# Designing a minibinder against a YHS domain-containing protein

A lysine in a loop of the target, a YHS domain-containing protein from Pseudomonadota, offers a binder two kinds of chemistry: a hydrocarbon stem to lean on and a positive tip to pair with.

Target sequence: MKSKFLTSLTVAVSLAAAGTGLISTAAMAVVPDSPSAVNTDVQGLALHGYDAVAYFTDGKPTKGNAKFKATYEGATYYFASEENQRKFNANPAAYAPQFGGFCAMGVALEKKLDGDPNVWKIVDGKLYLNVNQDVAVAWNRDIPGNLDRAEENWPAIKDATPESLN

Starting minibinder, 92 residues: SVSKKEIEEIVKAFKNAVKNHGKSGPSELVAFIDILAKEFLPKELIENNPEAVEKFLKDVEEFMEKVKKDGATLENIEKFDEKLEEFEKAVQ

Predicted complex (target, then binder):
């Protein structure tokens, strides 16, 4: 009887912890009523906590951690190393994703959608994100034209809320 | 000419948008579907199938309006899946 209760309790606790996937900020896209020009979660964390510098140095998405962080344009950025944190602090504009880390194709169409840190591209030394791989296909078909549209649209929409644009 | 595989990938992208964003807020789903409708269809597909594409884009607009009004209900999703199948058949 004693071992059965402990086993059942352990399984129930594990299932409850597994069932709390609602705390995943990845399931929450943008903050729909935020006028911020930077795509963050409700705590102000940019880029889903991924290291913006690592895209340039390592050529791949790399999760950061709270030990190495910086504030830029009102948002918090995490880094995978103190070195990457120092690189970002020395020139944040060189590493921060364009369009506040919103979906670049979305901006080309006057929308603020989440940027997936695993769906990325560096174009002319600048980091762009898209909401998913299917949208990235559309982006990649005409990057110069899509960039022209996104750059033309961004000043007018950067301080608008996602819900007012989408 | 657009291959059967490319057509299947286009339809799959719309199905995945509904599947992956149907549980999100209605404005995000609408925005994603709108992007796919405006930018994901190859120019050659549009040029070779102008009537089928025009009908499909009307069906997409109706779906987006229903999602804005009623949300991504099972009924709205099922009706849109039927329109995706009609489009796929019409352009093959």
């Amino acid at each position: 009887m004693k071992s059965k209760f402990l086993t059942s309790l352990t399984v129930a606790v594990s299932l409850a912890a597994a069932g709390t996937g609602l705390i995943s900020t990845a399931a929450m896209a943008v903050v729909p009523d935020s006028p911020s020009a930077v795509n963050t979660d409700v705590q102000g964390l940019a880029l889903h906590g991924y290291d913006a510098v690592a895209y340039f140095t390592d050529g791949k998405p790399t999760k950061g951690n709270a030990k190495f962080k910086a504030t830029y344009e009102g948002a918090t950025y995490y880094f995978a190393s103190e070195e990457n944190q120092r690189k970002f602090n020395a020139n944040p504009a060189a590493y921060a994703p364009q369009f506040g880390g919103f979906c670049a194709m979305g901006v080309a169409l006057e929308k603020k959608l989440d940027g997936d840190p695993n769906v990325w591209k560096i174009v002319d030394g600048k980091l762009y994100l898209n909401v998913n791989q299917d949208v990235a296909v559309a982006w990649n078909r005409d990057i110069p034209g899509n960039l022209d549209r996104a750059e033309e649209n961004w000043p007018a929409i950067k301080d608008a809320t996602p819900e007012s644009l989408n | 000419s657009v291959s059967k595989k490319e057509i299947e990938e286009i339809v799959k992208a719309f199905k995945n948008a509904v599947k992956n964003h149907g549980k999100s807020g209605p404005s995000e789903l609408v925005a994603f579907i709108d992007i796919l409708a405006k930018e994901f269809l190859p120019k050659e597909l549009i040029e070779n199938n102008p009537e089928a594409v025009e009908k499909f884009l009307k069906d997409v607009e109706e779906f987006m309006e229903k999602v804005k009004k009623d949300g991504a209900t099972l009924e709205n999703i099922e009706k849109f899946d039927e329109k995706l199948e009609e489009f796929e058949k019409a352009v093959q």

That lysine is target Lys111, which forms a salt bridge with binder Asp34. The binder meets the target mainly through helix 2, with further contacts from helix 1 and the loop after helix 2. All structures and outcomes here are computed, not measured.

## Glu28Val + Leu36Gly

Both positions lie in binder helix 2, where Glu28 grazes target Ala29 and Leu113, and Leu36 grazes target Asp134 and Val135. The mutant scores far below the starting design. No reliable complex emerges. Glycine may loosen the helix, and valine removes a charge, but their effects cannot be separated.

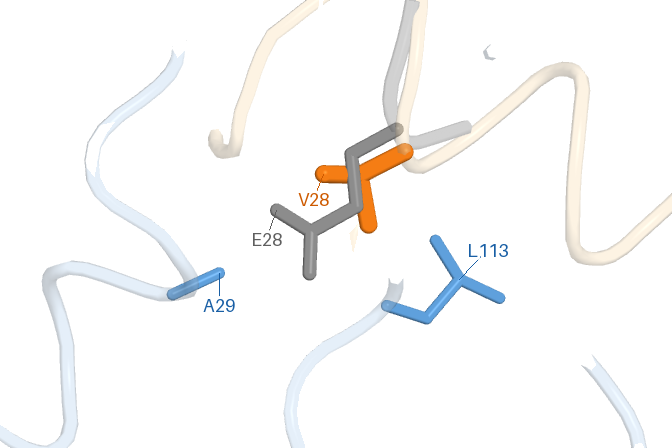
Glu28Val laid onto the earlier pose, with the old side chain gray, the new one orange, and target Ala29 and Leu113 blue. Here and below, any dashes link polar atoms that lie close in one sampled model; a bond that most other predictions lack is treated as absent in the text.

## Glu39Leu

Binder Glu39, in helix 2, rests on target Met105 and Leu109, hydrogen-bonds through its backbone to Arg141 and forms a salt bridge with Arg149. Leucine is predicted to impair binding severely. The binder finds no dependable placement, perhaps because leucine cannot replace the charge pairing.

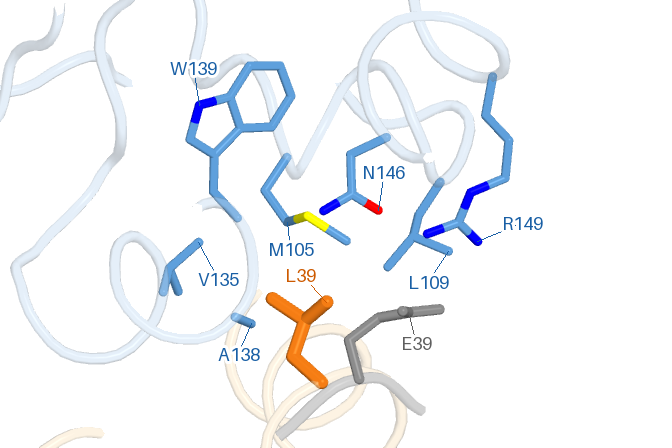
Glu39Leu laid onto the earlier pose, near target Met105, Leu109 and Arg149.

## Ala13Tyr + Phe40Met

Binder Ala13, in helix 1, touches target Asp134. Binder Phe40, in the loop, lies against target Asp134 and Val137, with a backbone hydrogen bond to Arg141. Predicted binding is about unchanged, so the starting design stays.

In a shifted pose, Tyr13 still touches target Asp134, while Met40 meets Val137 and Ala138 but lacks the bond to Arg141. Binder Lys38 also approaches the like charge of target Lys111. Gains and losses may cancel.

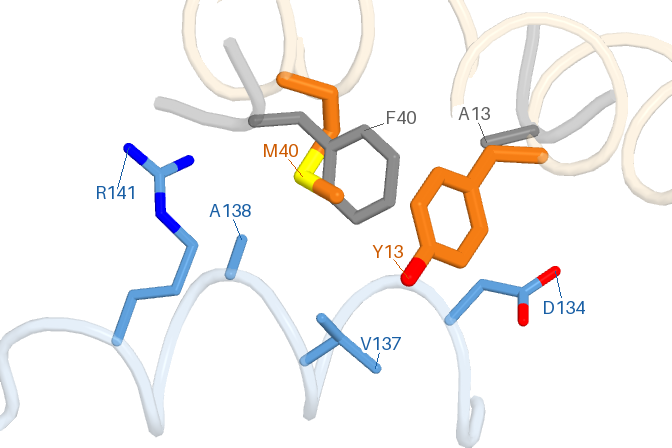
Ala13Tyr + Phe40Met with target Asp134, Val137, Ala138 and Arg141.

## Phe40Tyr

This mutation adds a hydroxyl to the binder ring that lies against target Asp134 and Val137. The modelled interaction gets much stronger, and the mutant becomes the best design so far.

Tyr40 keeps the same partners, including target Arg141, but the binder shifts. Its Ser27 reaches target Glu163, and its Phe32 and Ile35 reach target Leu113, while packing against target Lys111 is lost. The gain may come from this repositioning, since the contacts at position 40 do not explain it.

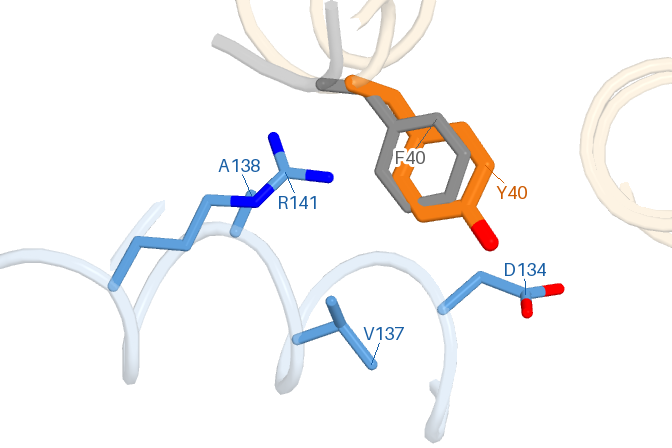
Phe40Tyr beside target Asp134, Val137, Ala138 and Arg141.

## Phe32Val

With Tyr40 in place, Phe32 of binder helix 2 presses against target Leu113, Val131, Asn132 and Val135. Valine is strongly favored by the calculation and is carried forward.

Val32 contacts only target Val131, and the pose moves again. Binder His21 gains a hydrogen bond to target Asn132, and binder Asp34 and Ile35 return to target Lys111, although contacts with target Leu113, Asp114 and Glu163 are lost. A smaller side chain plausibly lets the surrounding residues settle better: touching many neighbors does not guarantee a good fit.

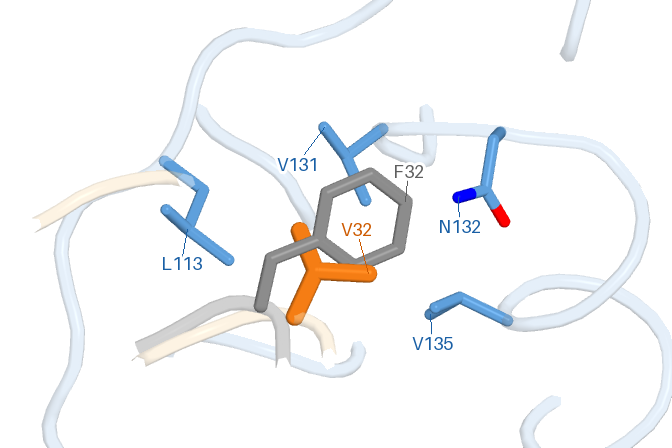
Phe32Val among target Leu113, Val131, Asn132 and Val135.

## Ala13Ser

The methyl group of binder Ala13 sits against target Asp134. The serine mutant is predicted to bind worse than the best design so far and is set aside.

Ser13 keeps that contact, and both it and binder Tyr40 now hydrogen-bond to the aspartate. Such bonds replace bonds to water, so they may bring no net gain, and serine suits a helix less well than alanine.

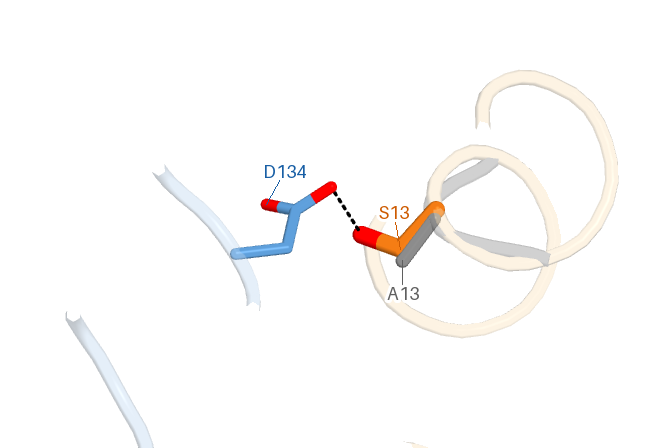
Ala13Ser beside target Asp134, with the old binder laid onto the new pose.

## Ser24Gln + Ala31Gly

Binder Ser24 lies in a loop without a steady target partner, while Ala31, in helix 2, nestles against target Lys111, Leu113 and Asn166. The pair is predicted to improve binding, and both mutations are kept.

Gln24 brushes target Ala27 and Met28, and Gly31 only skims alanine's former partners. Nearby, binder Ser27 gains contact with target Glu163 and a hydrogen bond to Asn166, and binder Glu28 bonds to the backbone of target Asp114. Removing the methyl may let the helix sit closer, though neither mutation is tested alone.

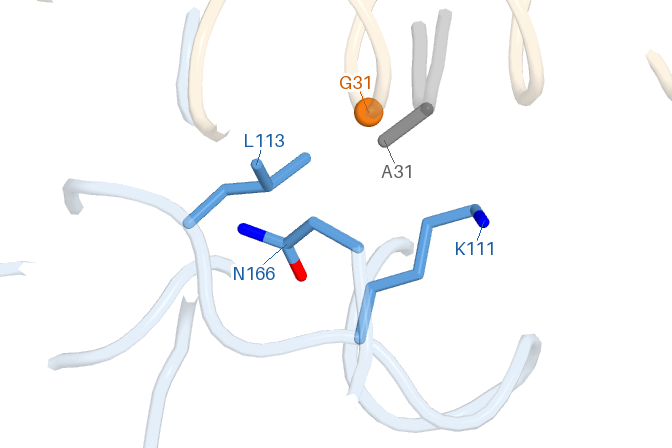
Ala31Gly facing target Lys111, Leu113 and Asn166.

## Gly31Val

Binder Gly31 makes only glancing contact with target Lys111, Leu113 and Asn166. With valine there, the modelled interaction gets much weaker, so glycine stays.

Val31 lies firmly against those residues, but binder Ser27 loses target Glu163, and binder Glu28 loses target Leu113 and its bond to Asp114. The branched side chain seems to act as a wedge, holding its neighbors away.

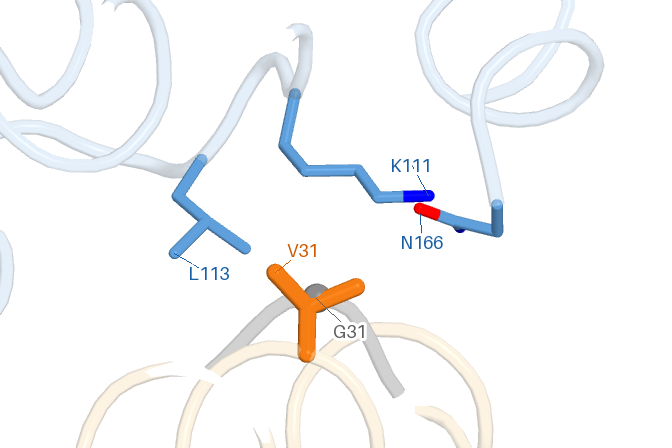
Gly31Val with target Lys111, Leu113 and Asn166.

## Tyr40Leu

Binder Tyr40 leans on target Asp134 and Val137, and its backbone bonds to Arg141. Leucine scores about level with the best design so far, which retains tyrosine.

Leu40 gives up target Asp134 but preserves the Val137 contact and the backbone bond. In this background, an aromatic ring appears dispensable.

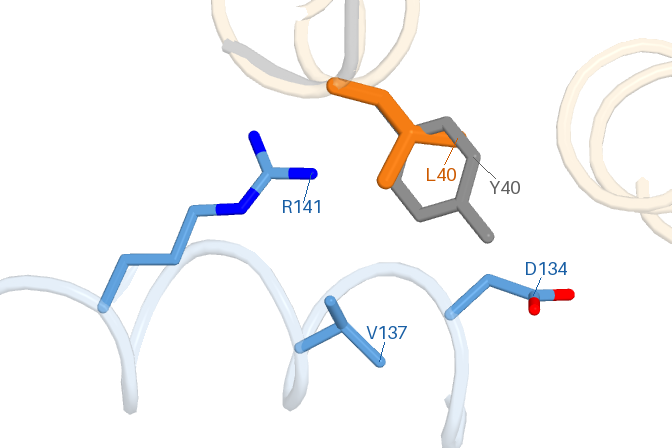
Tyr40Leu near target Asp134, Val137 and Arg141.

## Asn16His

Asn16, in binder helix 1, just reaches target Asp134. Histidine is disfavored by the calculation and is dropped.

His16 touches the aspartate just as lightly, so the local contact does not explain the result. Elsewhere, binder His21 loses its bond to target Asn132, and binder Ser27 and Glu28 lose packing on target Glu163 and Leu113, suggesting an indirect effect.

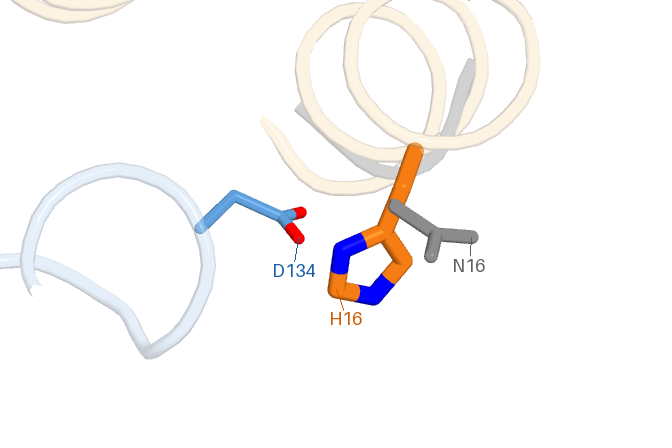
Asn16His next to target Asp134.

## Ala13Ser, with Gln24 and Gly31 present

Binder Ala13 still rests against target Asp134 in the best design so far. This time serine leaves predicted binding essentially unchanged, and alanine is retained.

Binder Ser13 and Tyr40 again hydrogen-bond to the aspartate. The same added bonds thus bring no predicted advantage in either background, consistent with the cost of displacing water.

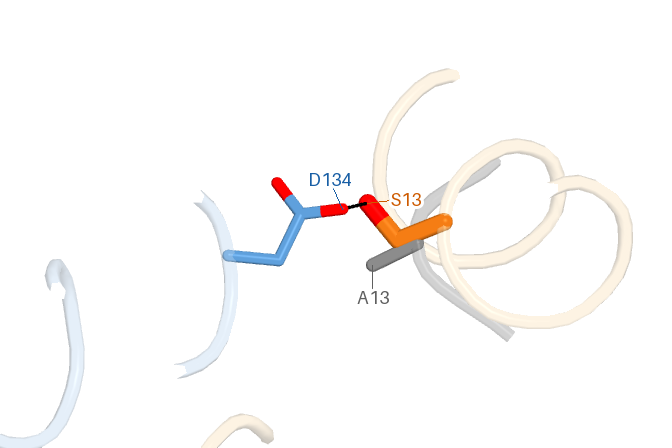
Ala13Ser alongside target Asp134.

## Lys23Trp + Gly31Trp

Binder Lys23, in a loop, contacts target Ala17, while Gly31 skims target Lys111, Leu113 and Asn166. This mutant is predicted to bind far worse and is discarded.

The pose shifts, with Trp23 only brushing target Ile23 and Met28, and Trp31 spreading over Lys111, Leu113, Pro162 and Asn166. Binder Ser27 and Glu28 again lose contacts. The resemblance to Gly31Val suggests crowding at position 31, although Trp23 may contribute.

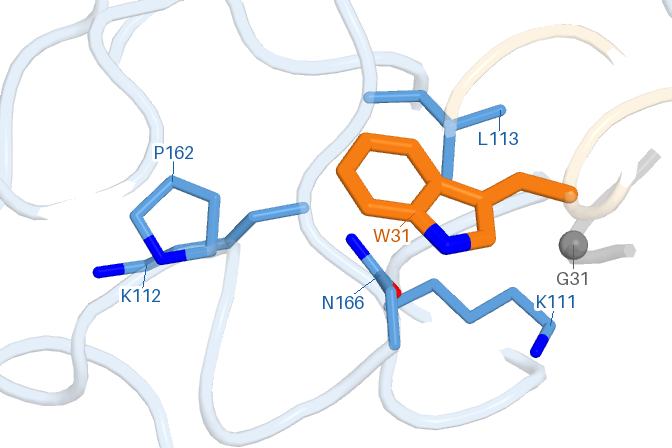
Gly31Trp among target Lys111, Lys112, Leu113, Pro162 and Asn166.

## Ile35Arg

Ile35, in binder helix 2, is surrounded by target Met105, Leu109, Lys111, Leu113 and Val135. Arginine scores far below the best design so far, and isoleucine remains.

The calculation yields no trustworthy arrangement of the two chains. A long, positive side chain is probably ill suited to a largely nonpolar patch bordered by a lysine.

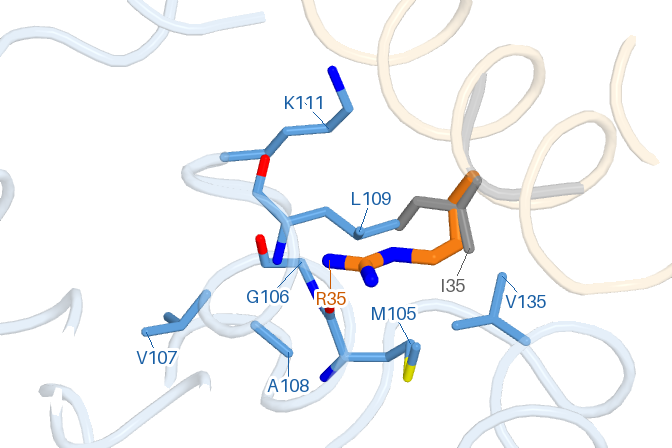
Ile35Arg laid onto the earlier pose, near target Met105, Leu109, Lys111 and Val135.

## Val18Ile + Glu39Leu

Binder Val18, in helix 1, has no lasting target contact, whereas Glu39 lies on target Met105 and Leu109 and pairs with Arg149. Together the mutations are predicted to impair binding, and neither is kept.

Ile18 also finds no steady partner. Leu39 keeps the packing and the backbone bond to target Arg141, and adds Ala138, but the salt bridge is gone. Binder Leu36 loses target Asp134, and binder Tyr40 loses its bond to target Arg141. Both mutants carrying Leu39 fare poorly, which points toward the missing charge, though an effect of Ile18 cannot be excluded.

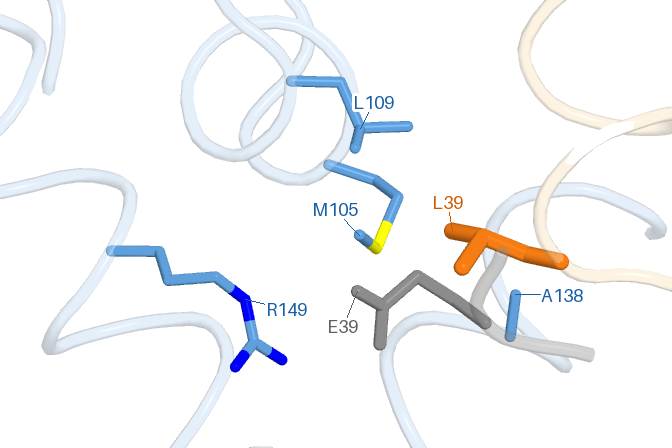
Glu39Leu with target Met105, Leu109, Ala138 and Arg149.

## His21Ser + Ser27Thr

Binder His21, in helix 1, hydrogen-bonds to target Asn132. Binder Ser27, in helix 2, touches target Glu163 and bonds to Asn166 through both backbone and side chain. The modelled interaction gets weaker, so the mutant is not adopted.

Ser21 has no steady target contact, and Thr27 touches target Asn166 without the hydrogen bonds. Binder Ile35 also loses target Leu113. Serine may be too short at one position and threonine too bulky at the other, but the blame cannot be divided.

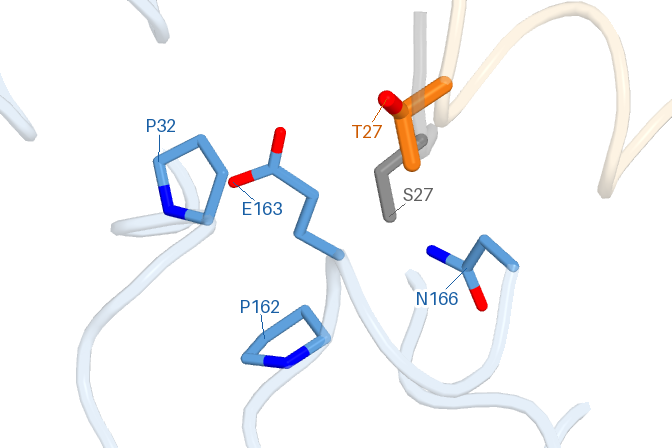
Ser27Thr near target Pro32, Pro162, Glu163 and Asn166.

## Ser24Gln + Ala31Gly + Phe32Val + Phe40Tyr

The best design overall carries these four mutations. It is predicted to bind far better than the start, with a confidently modelled interface.

Final sequence: SVSKKEIEEIVKAFKNAVKNHGKQGPSELVGVIDILAKEYLPKELIENNPEAVEKFLKDVEEFMEKVKKDGATLENIEKFDEKLEEFEKAVQ

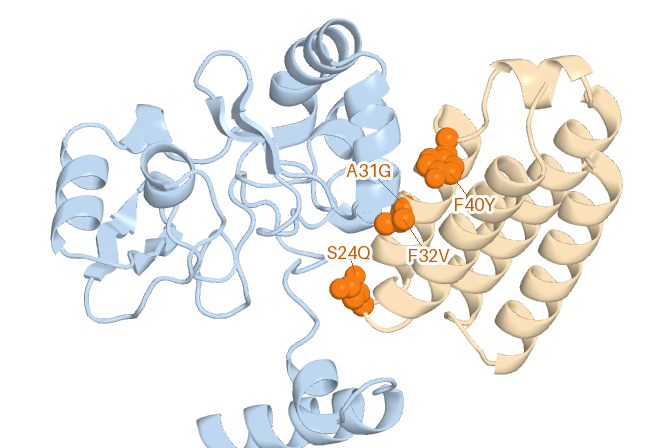
The whole final complex, with the target pale blue, the binder pale orange and the side chains that differ from the start as orange spheres.

## What this target wants from a binder

The predictions favor a nonpolar center with polar contacts around it. Binder Ile35 covers the patch around target Met105, Leu109 and Val135, and an acid at binder position 39 pairs with target Arg149. Binder Asp34 pairs with target Lys111, although no mutant tests it. Hydrogen bonds join binder His21, Ser27 and Glu28 to target Asn132, Asn166 and Asp114, respectively.

Small side chains are favored in helix 2 at binder positions 31 (glycine) and 32 (valine). At position 40, tyrosine is preferred to phenylalanine, and leucine serves about as well as tyrosine in the final design, both touching target Val137 and keeping the backbone bond to Arg141.

The calculations argue against bulk at binder position 31, arginine at 35, leucine at 39 and histidine at 16, and they give no reward for extra hydrogen bonds to target Asp134.